Engineer: The surface this antibody Fv covers is a helical face of a TIGR02449 family protein from Bradyrhizobium, with hydrophobic side chains set among many charged ones.

The target sequence is: MDEFVMLLAELDRCKAEFQHLQNELNLANGAGPTDRAALQDAARRMSGIAARLEAVMRAISKGTESGVH

The starting Fv is: VH: QVQLQQSGPRLVRPSQTLSLTCAISGDSITSSNVIWSWIRQSPSRGLEWLGRTYPKLEGLDDYAVSVKSRITVNPDTSRNQFTLQLNSVTPEDTALYYCAREAVARRSGTHYFDYWGQGTLVTVSS VL: QSALTQPASVSGSPGQSITISCTGTSSDAGYYRYVSWYQQHPDKAPKVLLYEVSKRPSGVSSRFSGSKSGNTASLTISGLQAEDQADYHCSSDGYFYTVVFGGGTKLTVL

Predicted structure:
Amino acid sequence: MDEFVMLLAELDRCKAEFQHLQNELNLANGAGPTDRAALQDAARRMSGIAARLEAVMRAISKGTESGVH
Amino acid sequence: QVQLQQSGPRLVRPSQTLSLTCAISGDSITSSNVIWSWIRQSPSRGLEWLGRTYPKLEGLDDYAVSVKSRITVNPDTSRNQFTLQLNSVTPEDTALYYCAREAVARRSGTHYFDYWGQGTLVTVSS
Amino acid sequence: QSALTQPASVSGSPGQSITISCTGTSSDAGYYRYVSWYQQHPDKAPKVLLYEVSKRPSGVSSRFSGSKSGNTASLTISGLQAEDQADYHCSSDGYFYTVVFGGGTKLTVL
């Protein structure tokens, strides 16, 4: 159960990273168009958030499989 | 009564690998809601977090961008310890190295360091 | 440039209260929201004073308190004592699952 609390905190960190990236993209749109390199960097960052989310969800799945109550 | 006892060389030559060990007593490396980190300190950069390991959780280890290509933090659950390996060191890696226990606060999920090792001053020099 | 800015030094006399600031460079609600504080005496490892802005671990004196307004966290030390002379560091979660520290503040007790 305590490992689950830690994993929930890691999910919240993924959410915070997504919100941060969304805010940066909104500011770029409001201030004018971003160049291709900036859009590619945003895509790389989004892919990183997705990969982390998959890792956290995999860890939760393993924990529930071994610690079913 | 949690104690983190560090060991490792104090002098490392440029291009070599820096390896430090942190032995844990009064706690288990697999304790719930805790993570294990390395932090270094120098006069020019202050405190600098380097990386962490989640000993029971595959795929969640994190590293600072500045060292990500050269660093590994490895748990050793059988010896209740964890290690730092920093490859290809330069004189800019000269610092006081700390291991620390990283706790996760239940309400906020934020990370903080509640126990620290004694520190190991590592000099990188020819 | 550090993501968390602290004054390089502060000073006070015994019995006074002093405040050390820690200011984040991001206005995002999800970052620099929660701050921890560490005390470090010369030649010693840091010791946690506060986490989650204002929570004290067991054994930390109530003379240490914390607050945060906007992007600025504050550590307040009341009833200043000689042994409070030390370096003080703030820390917060950083982008991409990292941790950031402020540059540190040297407190001198006059």

How do they meet?

Analyst: All structures and binding outcomes here come from computational prediction, not measurement. Binder residues are marked HC or LC, for heavy or light chain, and numbered sequentially along each; unmarked residues are the target's. The HC covers Asp2 to Arg13 and reaches Arg52 and Lys62, while the LC lies over Arg13, Glu17, His20 and Arg45. Each variant is compared with the parent, the best design so far.

Engineer: What happens with HC Lys56 to Gly, LC Gly30 to Met and LC Tyr97 to Gln?

Analyst: HC Lys56 forms a salt bridge with Glu3, LC Gly30 grazes Ala16, and LC Tyr97 lies against Arg13, Cys14, Glu17 and Arg52. Predicted affinity decreases. No reliable pose emerges, so losing the ring or the charge pair is only a plausible cause.

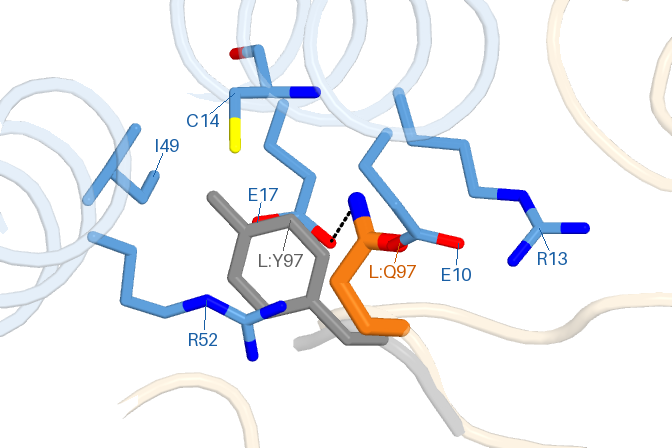
LC Tyr97 to Gln, with the old side chain gray, the new one orange, and target residues including Arg13, Cys14 and Glu17 blue. The close-ups each come from a single predicted structure, whose polar contacts are dashed; only those that persist from model to model count as bonds in the text.

Engineer: And HC Tyr54 to Phe with LC Asp93 to Glu?

Analyst: The tyrosine rests on Met6 and hydrogen-bonds to Glu10; the aspartate pairs with Arg13. This variant comes out behind in the prediction. Its placement is uncertain, though a longer acid might misalign the salt bridge.

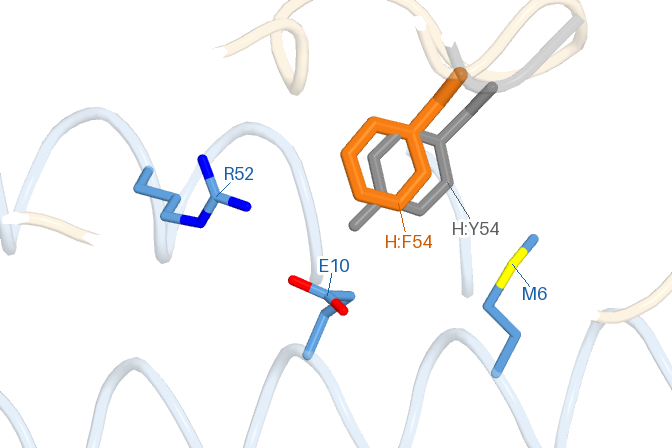
HC Tyr54 to Phe, near target Met6, Glu10 and Arg52.

Engineer: What about HC Arg106 to Met and LC Tyr31 to Val?

Analyst: The arginine pairs with Asp2 and touches Val5. The tyrosine covers Ala16, Glu17 and His20, hydrogen-bonding to Glu17. The result is a poorer predicted binder, without a dependable pose. Neither new side chain can supply those polar interactions, which may be the cost.

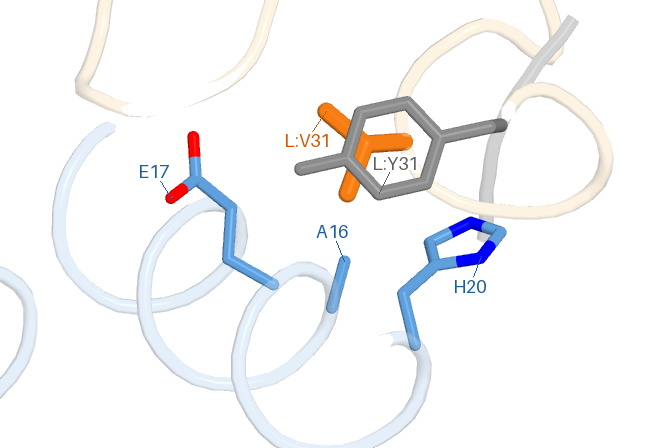
LC Tyr31 to Val, beside target Ala16, Glu17 and His20.

Engineer: Take LC Asp28 to Ala, LC Phe96 to Trp and LC Thr98 to Asp.

Analyst: LC Asp28 has no lasting contact, LC Thr98 brushes Arg13, and LC Phe96 leans on Arg45 while its backbone bonds to Glu17. The combination is predicted to be damaging. With the new geometry unresolved, no swap can be singled out.

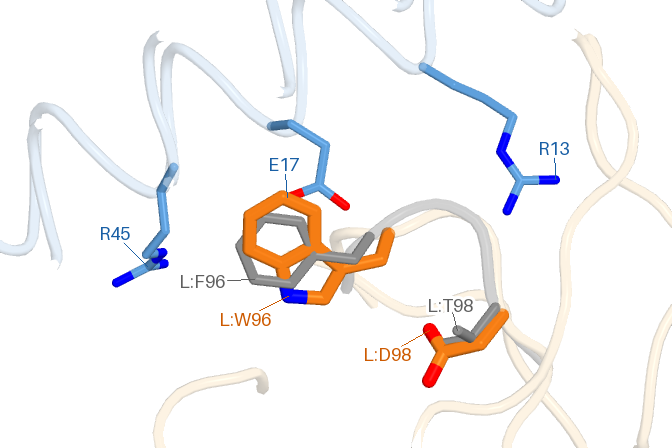
LC Phe96 to Trp and LC Thr98 to Asp, overlaid on the parent's pose by target Arg13, Glu17 and Arg45.

Engineer: And HC Arg106 to Asn alone?

Analyst: That replaces the partner of Asp2 and Val5, and predicted affinity falls. There is no trustworthy pose, but asparagine is short and neutral, suggesting that reach or positive charge matters here.

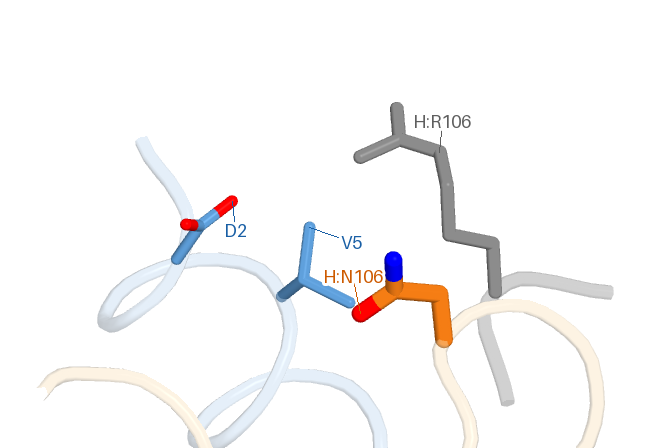
HC Arg106 to Asn, with target Asp2 and Val5.

Engineer: How about HC Gly59 to Ser, HC Gly109 to Glu and HC His111 to Asn?

Analyst: The glycines skim Ala55 and Ala9 respectively, and the histidine hydrogen-bonds to Glu10 and Arg13. The variant trails the parent in the prediction and cannot be placed reliably. Asparagine may fall short of those partners, and glutamate may sit poorly near the target's acids.

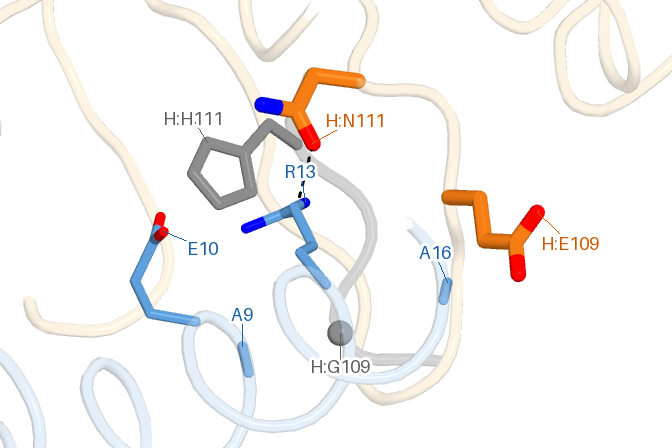
HC His111 to Asn and HC Gly109 to Glu, near target Ala9, Glu10 and Arg13.

Engineer: What does LC Tyr97 to Phe do?

Analyst: The tyrosine sits among Arg13, Cys14, Glu17 and Arg52, its backbone bonding to Arg13 and Glu17. Predicted affinity increases, and this becomes the parent. Phenylalanine keeps the packing, though not the backbone bonds, so the site seems to suit a ring without a hydroxyl. Elsewhere, HC Asn33 gains bonds to the backbone of Asp2 and Val5, while HC Lys56 leaves Glu3.

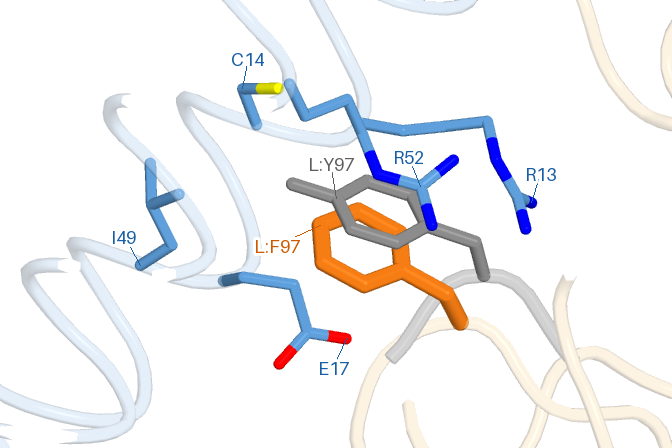
LC Tyr97 to Phe, among target Arg13, Cys14, Glu17, Ile49 and Arg52.

Engineer: From there, HC Asn33 to Val with HC Arg106 to Leu?

Analyst: The asparagine bonds to the backbone of Asp2, Val5 and Met6, and the arginine pairs with Asp2. This is a poorer predicted binder. Valine touches Asp2 and leucine touches Val5, but nonpolar contact apparently cannot replace the polar bonds.

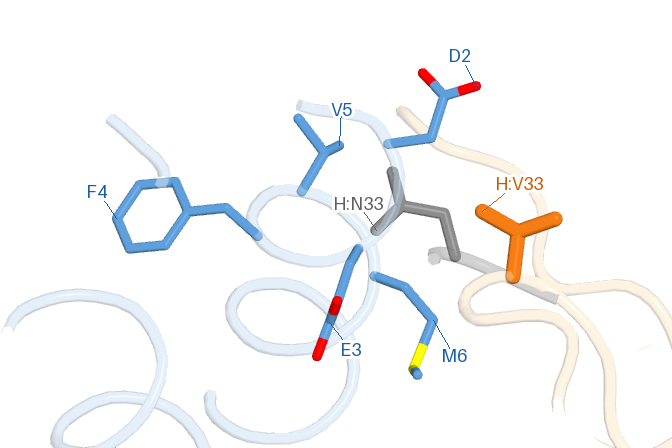
HC Asn33 to Val, beside target Asp2 through Met6.

Engineer: And HC Asn33 to Tyr, again with HC Arg106 to Leu?

Analyst: The same backbone bonds and Asp2 salt bridge are involved. Predicted affinity decreases sharply, and no convincing pose remains. Perhaps a bulky ring fits badly where asparagine approaches the backbone.

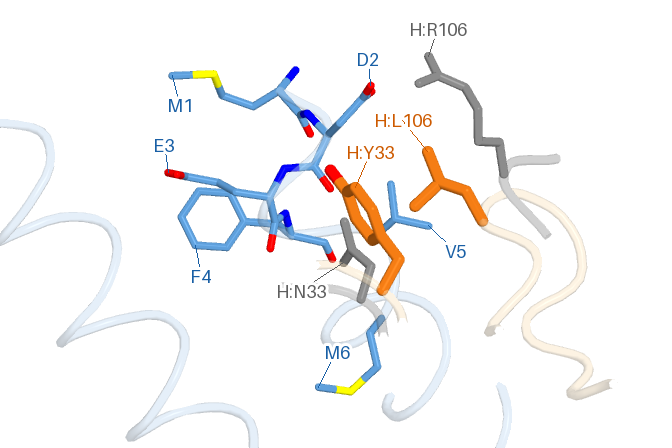
HC Asn33 to Tyr and HC Arg106 to Leu, overlaid on the parent's pose by target Met1 through Met6.

Engineer: What of HC Arg52 to Tyr and LC Tyr31 to Arg?

Analyst: HC Arg52 sits near the like-charged Arg13, while LC Tyr31 bonds to Glu17 and contacts His20. The pair is predicted to be severely damaging. The structure is uncertain, but any relief of repulsion seems outweighed, possibly by losing the LC ring.

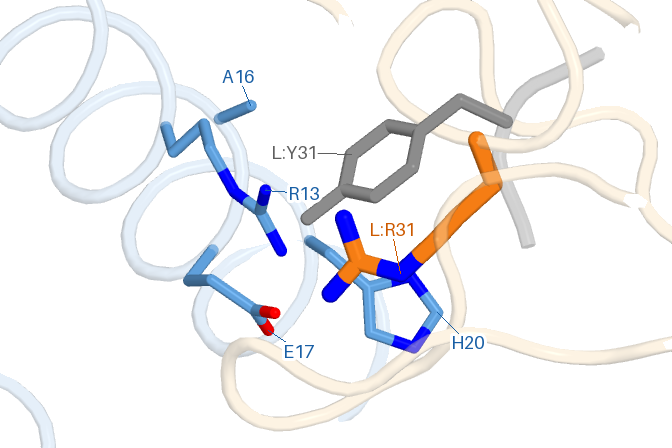
LC Tyr31 to Arg, near target Arg13, Glu17 and His20.

Engineer: Consider HC Asn33 to Ser, HC Arg106 to Leu and LC Tyr31 to Phe.

Analyst: These residues bond to the target's backbone, Asp2 and Glu17 respectively. The variant comes out behind in the prediction. Serine touches Asp2, leucine meets Val5, and phenylalanine covers Ala16, Glu17 and His20. Each loses its polar bonding, which probably contributes.

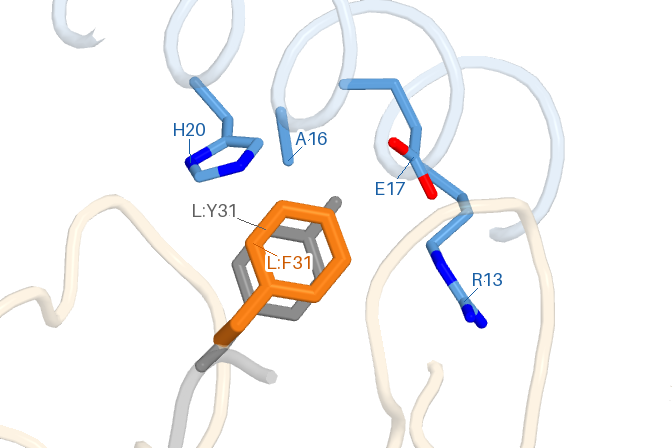
LC Tyr31 to Phe, beside target Ala16, Glu17 and His20.

Engineer: And HC Arg52 to Tyr, HC Gly109 to Val and LC Phe96 to Tyr?

Analyst: The arginine neighbors Arg13, the glycine grazes Ala9, and the phenylalanine lies against Glu17, Arg45, Gly48 and Ile49. This is a far poorer predicted binder, with no settled pose. Both variants carrying HC Tyr52 fare badly, which casts suspicion on it without isolating it.

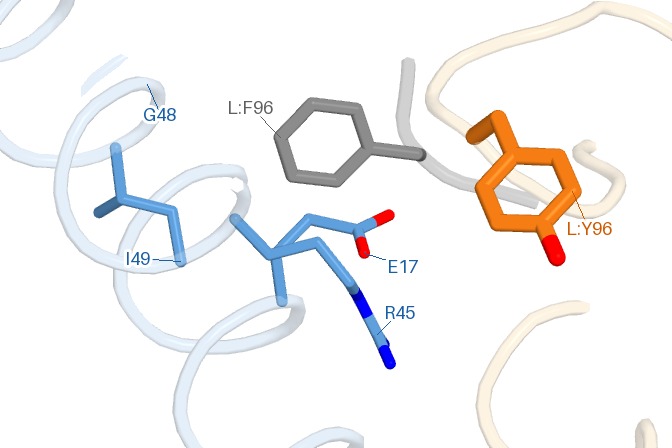
LC Phe96 to Tyr, overlaid on the parent's pose by target Glu17, Arg45, Gly48 and Ile49.

Engineer: What about HC Tyr54 to Trp with LC Arg33 to Trp?

Analyst: The tyrosine covers Met6 and Glu10 and hydrogen-bonds to Glu10 and target Arg52; LC Arg33 has no consistent contact. Predicted affinity drops. HC Trp54 keeps the packing without the bonds, and LC Trp33 stays uninvolved. HC Asn33 also loses backbone bonds, so the larger ring may shift the fit.

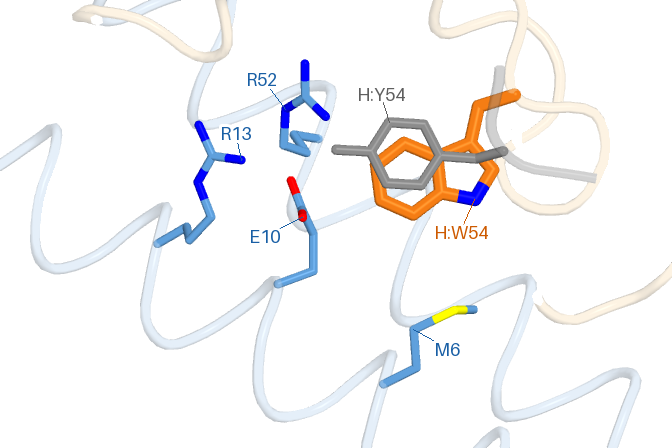
HC Tyr54 to Trp, with target Met6, Glu10, Arg13 and Arg52.

Engineer: And HC Tyr54 to Phe, HC Gly109 to His and HC His111 to Tyr?

Analyst: HC Tyr54 has those same contacts, the glycine only skims Ala9, and the histidine bonds to Glu10 and touches Arg13. The set is predicted to be advantageous and is carried forward. HC Phe54 still covers Met6 and Glu10. HC His109 reaches Leu8 and Ala9 and hydrogen-bonds to Asp12, while HC Tyr111 keeps the Glu10 bond and spreads over Met6, Ala9 and Arg13. Fuller coverage of the helix is the likely reason, though no swap is isolated.

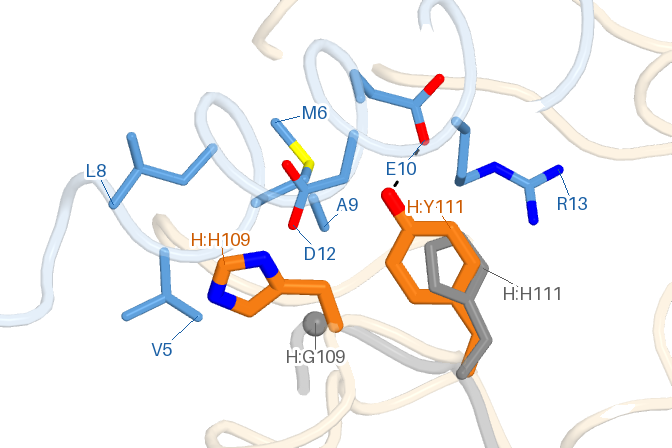
HC His111 to Tyr and HC Gly109 to His, along target Met6, Leu8, Ala9, Glu10, Asp12 and Arg13.

Engineer: How do HC Lys56 to Tyr, HC Glu58 to Leu and LC Tyr95 to Asp fare?

Analyst: The lysine now just brushes Met6 and Ala59, the glutamate pairs with Lys62, and the tyrosine bonds to Arg45. The swaps are predicted to be tolerated, with little change, so the parent stays. HC Tyr56 meets Met6 and Leu7, HC Leu58 gives up the salt bridge, and LC Asp95 pairs with Arg45 but nears the acidic Glu17. Gains and losses may cancel.

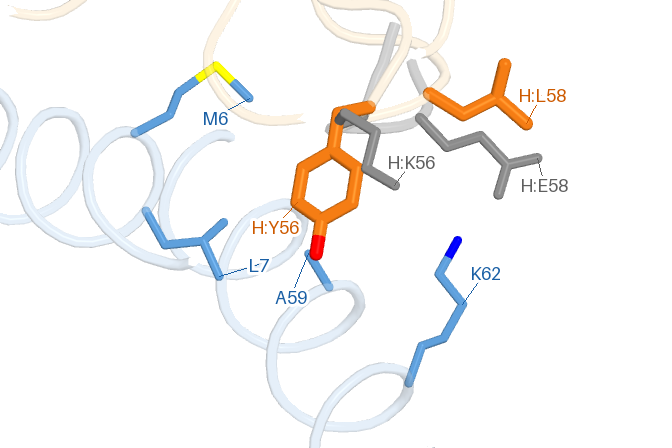
HC Lys56 to Tyr and HC Glu58 to Leu, near target Met6, Leu7, Ala59 and Lys62.

Engineer: Take HC Asn33 to Tyr, HC His109 to Leu and LC Phe96 to Ser.

Analyst: The asparagine holds the target's backbone, the histidine bonds to Asp12, and the phenylalanine contacts Glu17, Arg45 and Ile49. Predicted affinity decreases. HC Tyr33 and HC Leu109 touch the helix without hydrogen bonds, and LC Ser96 retains only its backbone bond to Glu17. Any of these losses could matter.

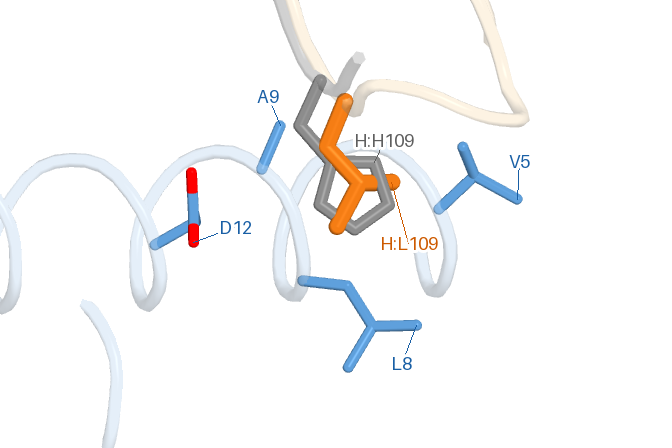
HC His109 to Leu, beside target Val5, Leu8, Ala9 and Asp12.

Engineer: And LC Tyr95 to Arg with LC Phe96 to Glu?

Analyst: Both rings lean on Arg45, the tyrosine bonding to it and the phenylalanine also touching Glu17 and Ile49. The variant comes out ahead in the prediction and is kept. LC Arg95 forms a salt bridge with Glu24 and LC Glu96 with Arg44, while LC Tyr31 gains a bond to Arg45. These pairings probably outweigh placing LC Arg95 near the positive Arg45.

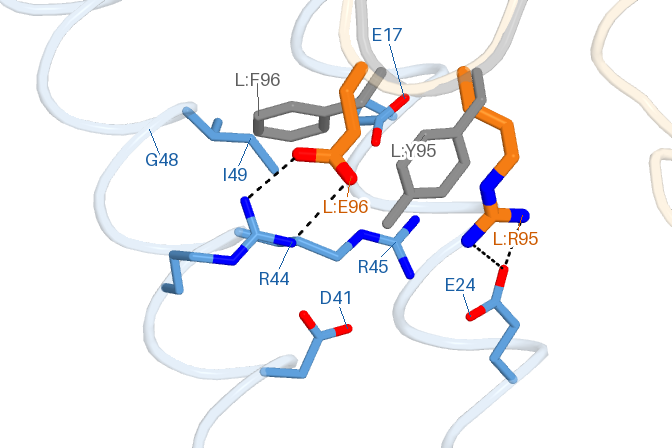
LC Phe96 to Glu and LC Tyr95 to Arg, among target Glu17, Glu24, Arg44 and Arg45.

Engineer: Which design is best overall?

Analyst: That one, carrying HC Phe54, HC His109, HC Tyr111, LC Arg95, LC Glu96 and LC Phe97. It is a far better predicted binder than the start, with moderate confidence in its modelled interface.

Its sequence is: VH: QVQLQQSGPRLVRPSQTLSLTCAISGDSITSSNVIWSWIRQSPSRGLEWLGRTFPKLEGLDDYAVSVKSRITVNPDTSRNQFTLQLNSVTPEDTALYYCAREAVARRSHTYYFDYWGQGTLVTVSS VL: QSALTQPASVSGSPGQSITISCTGTSSDAGYYRYVSWYQQHPDKAPKVLLYEVSKRPSGVSSRFSGSKSGNTASLTISGLQAEDQADYHCSSDGREFTVVFGGGTKLTVL

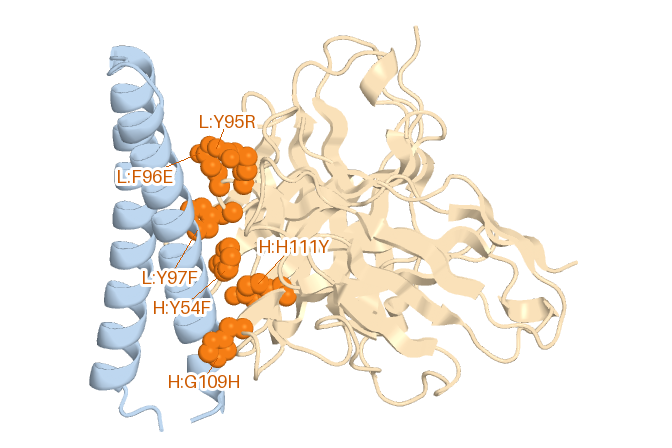
The final complex, with the target pale blue, the binder pale orange, and side chains that differ from the start as orange spheres.

Engineer: So what does this target want from a binder?

Analyst: The predictions favor rings along the middle of the site: HC Phe54 and HC Tyr111 over Met6 and Glu10, HC His109 at Asp12, LC Tyr31 at Glu17, and LC Phe97 by Cys14. Among the retained swaps, only LC Phe97 shows its benefit alone.

Around that core, they favor polar partners: HC Asn33 for the backbone near Asp2, HC Arg106 for its charge, LC Asp93 for Arg13, and LC Arg95 with LC Glu96 for Glu24 and Arg44.

They disfavor trading the polar bonds of HC Asn33 and HC Arg106 for packing alone, removing the rings of LC Tyr31 or LC Phe97, and putting tyrosine in place of HC Arg52, despite that arginine's like-charged neighbor. Most of these cautions rest on combined swaps, so each position's share remains uncertain.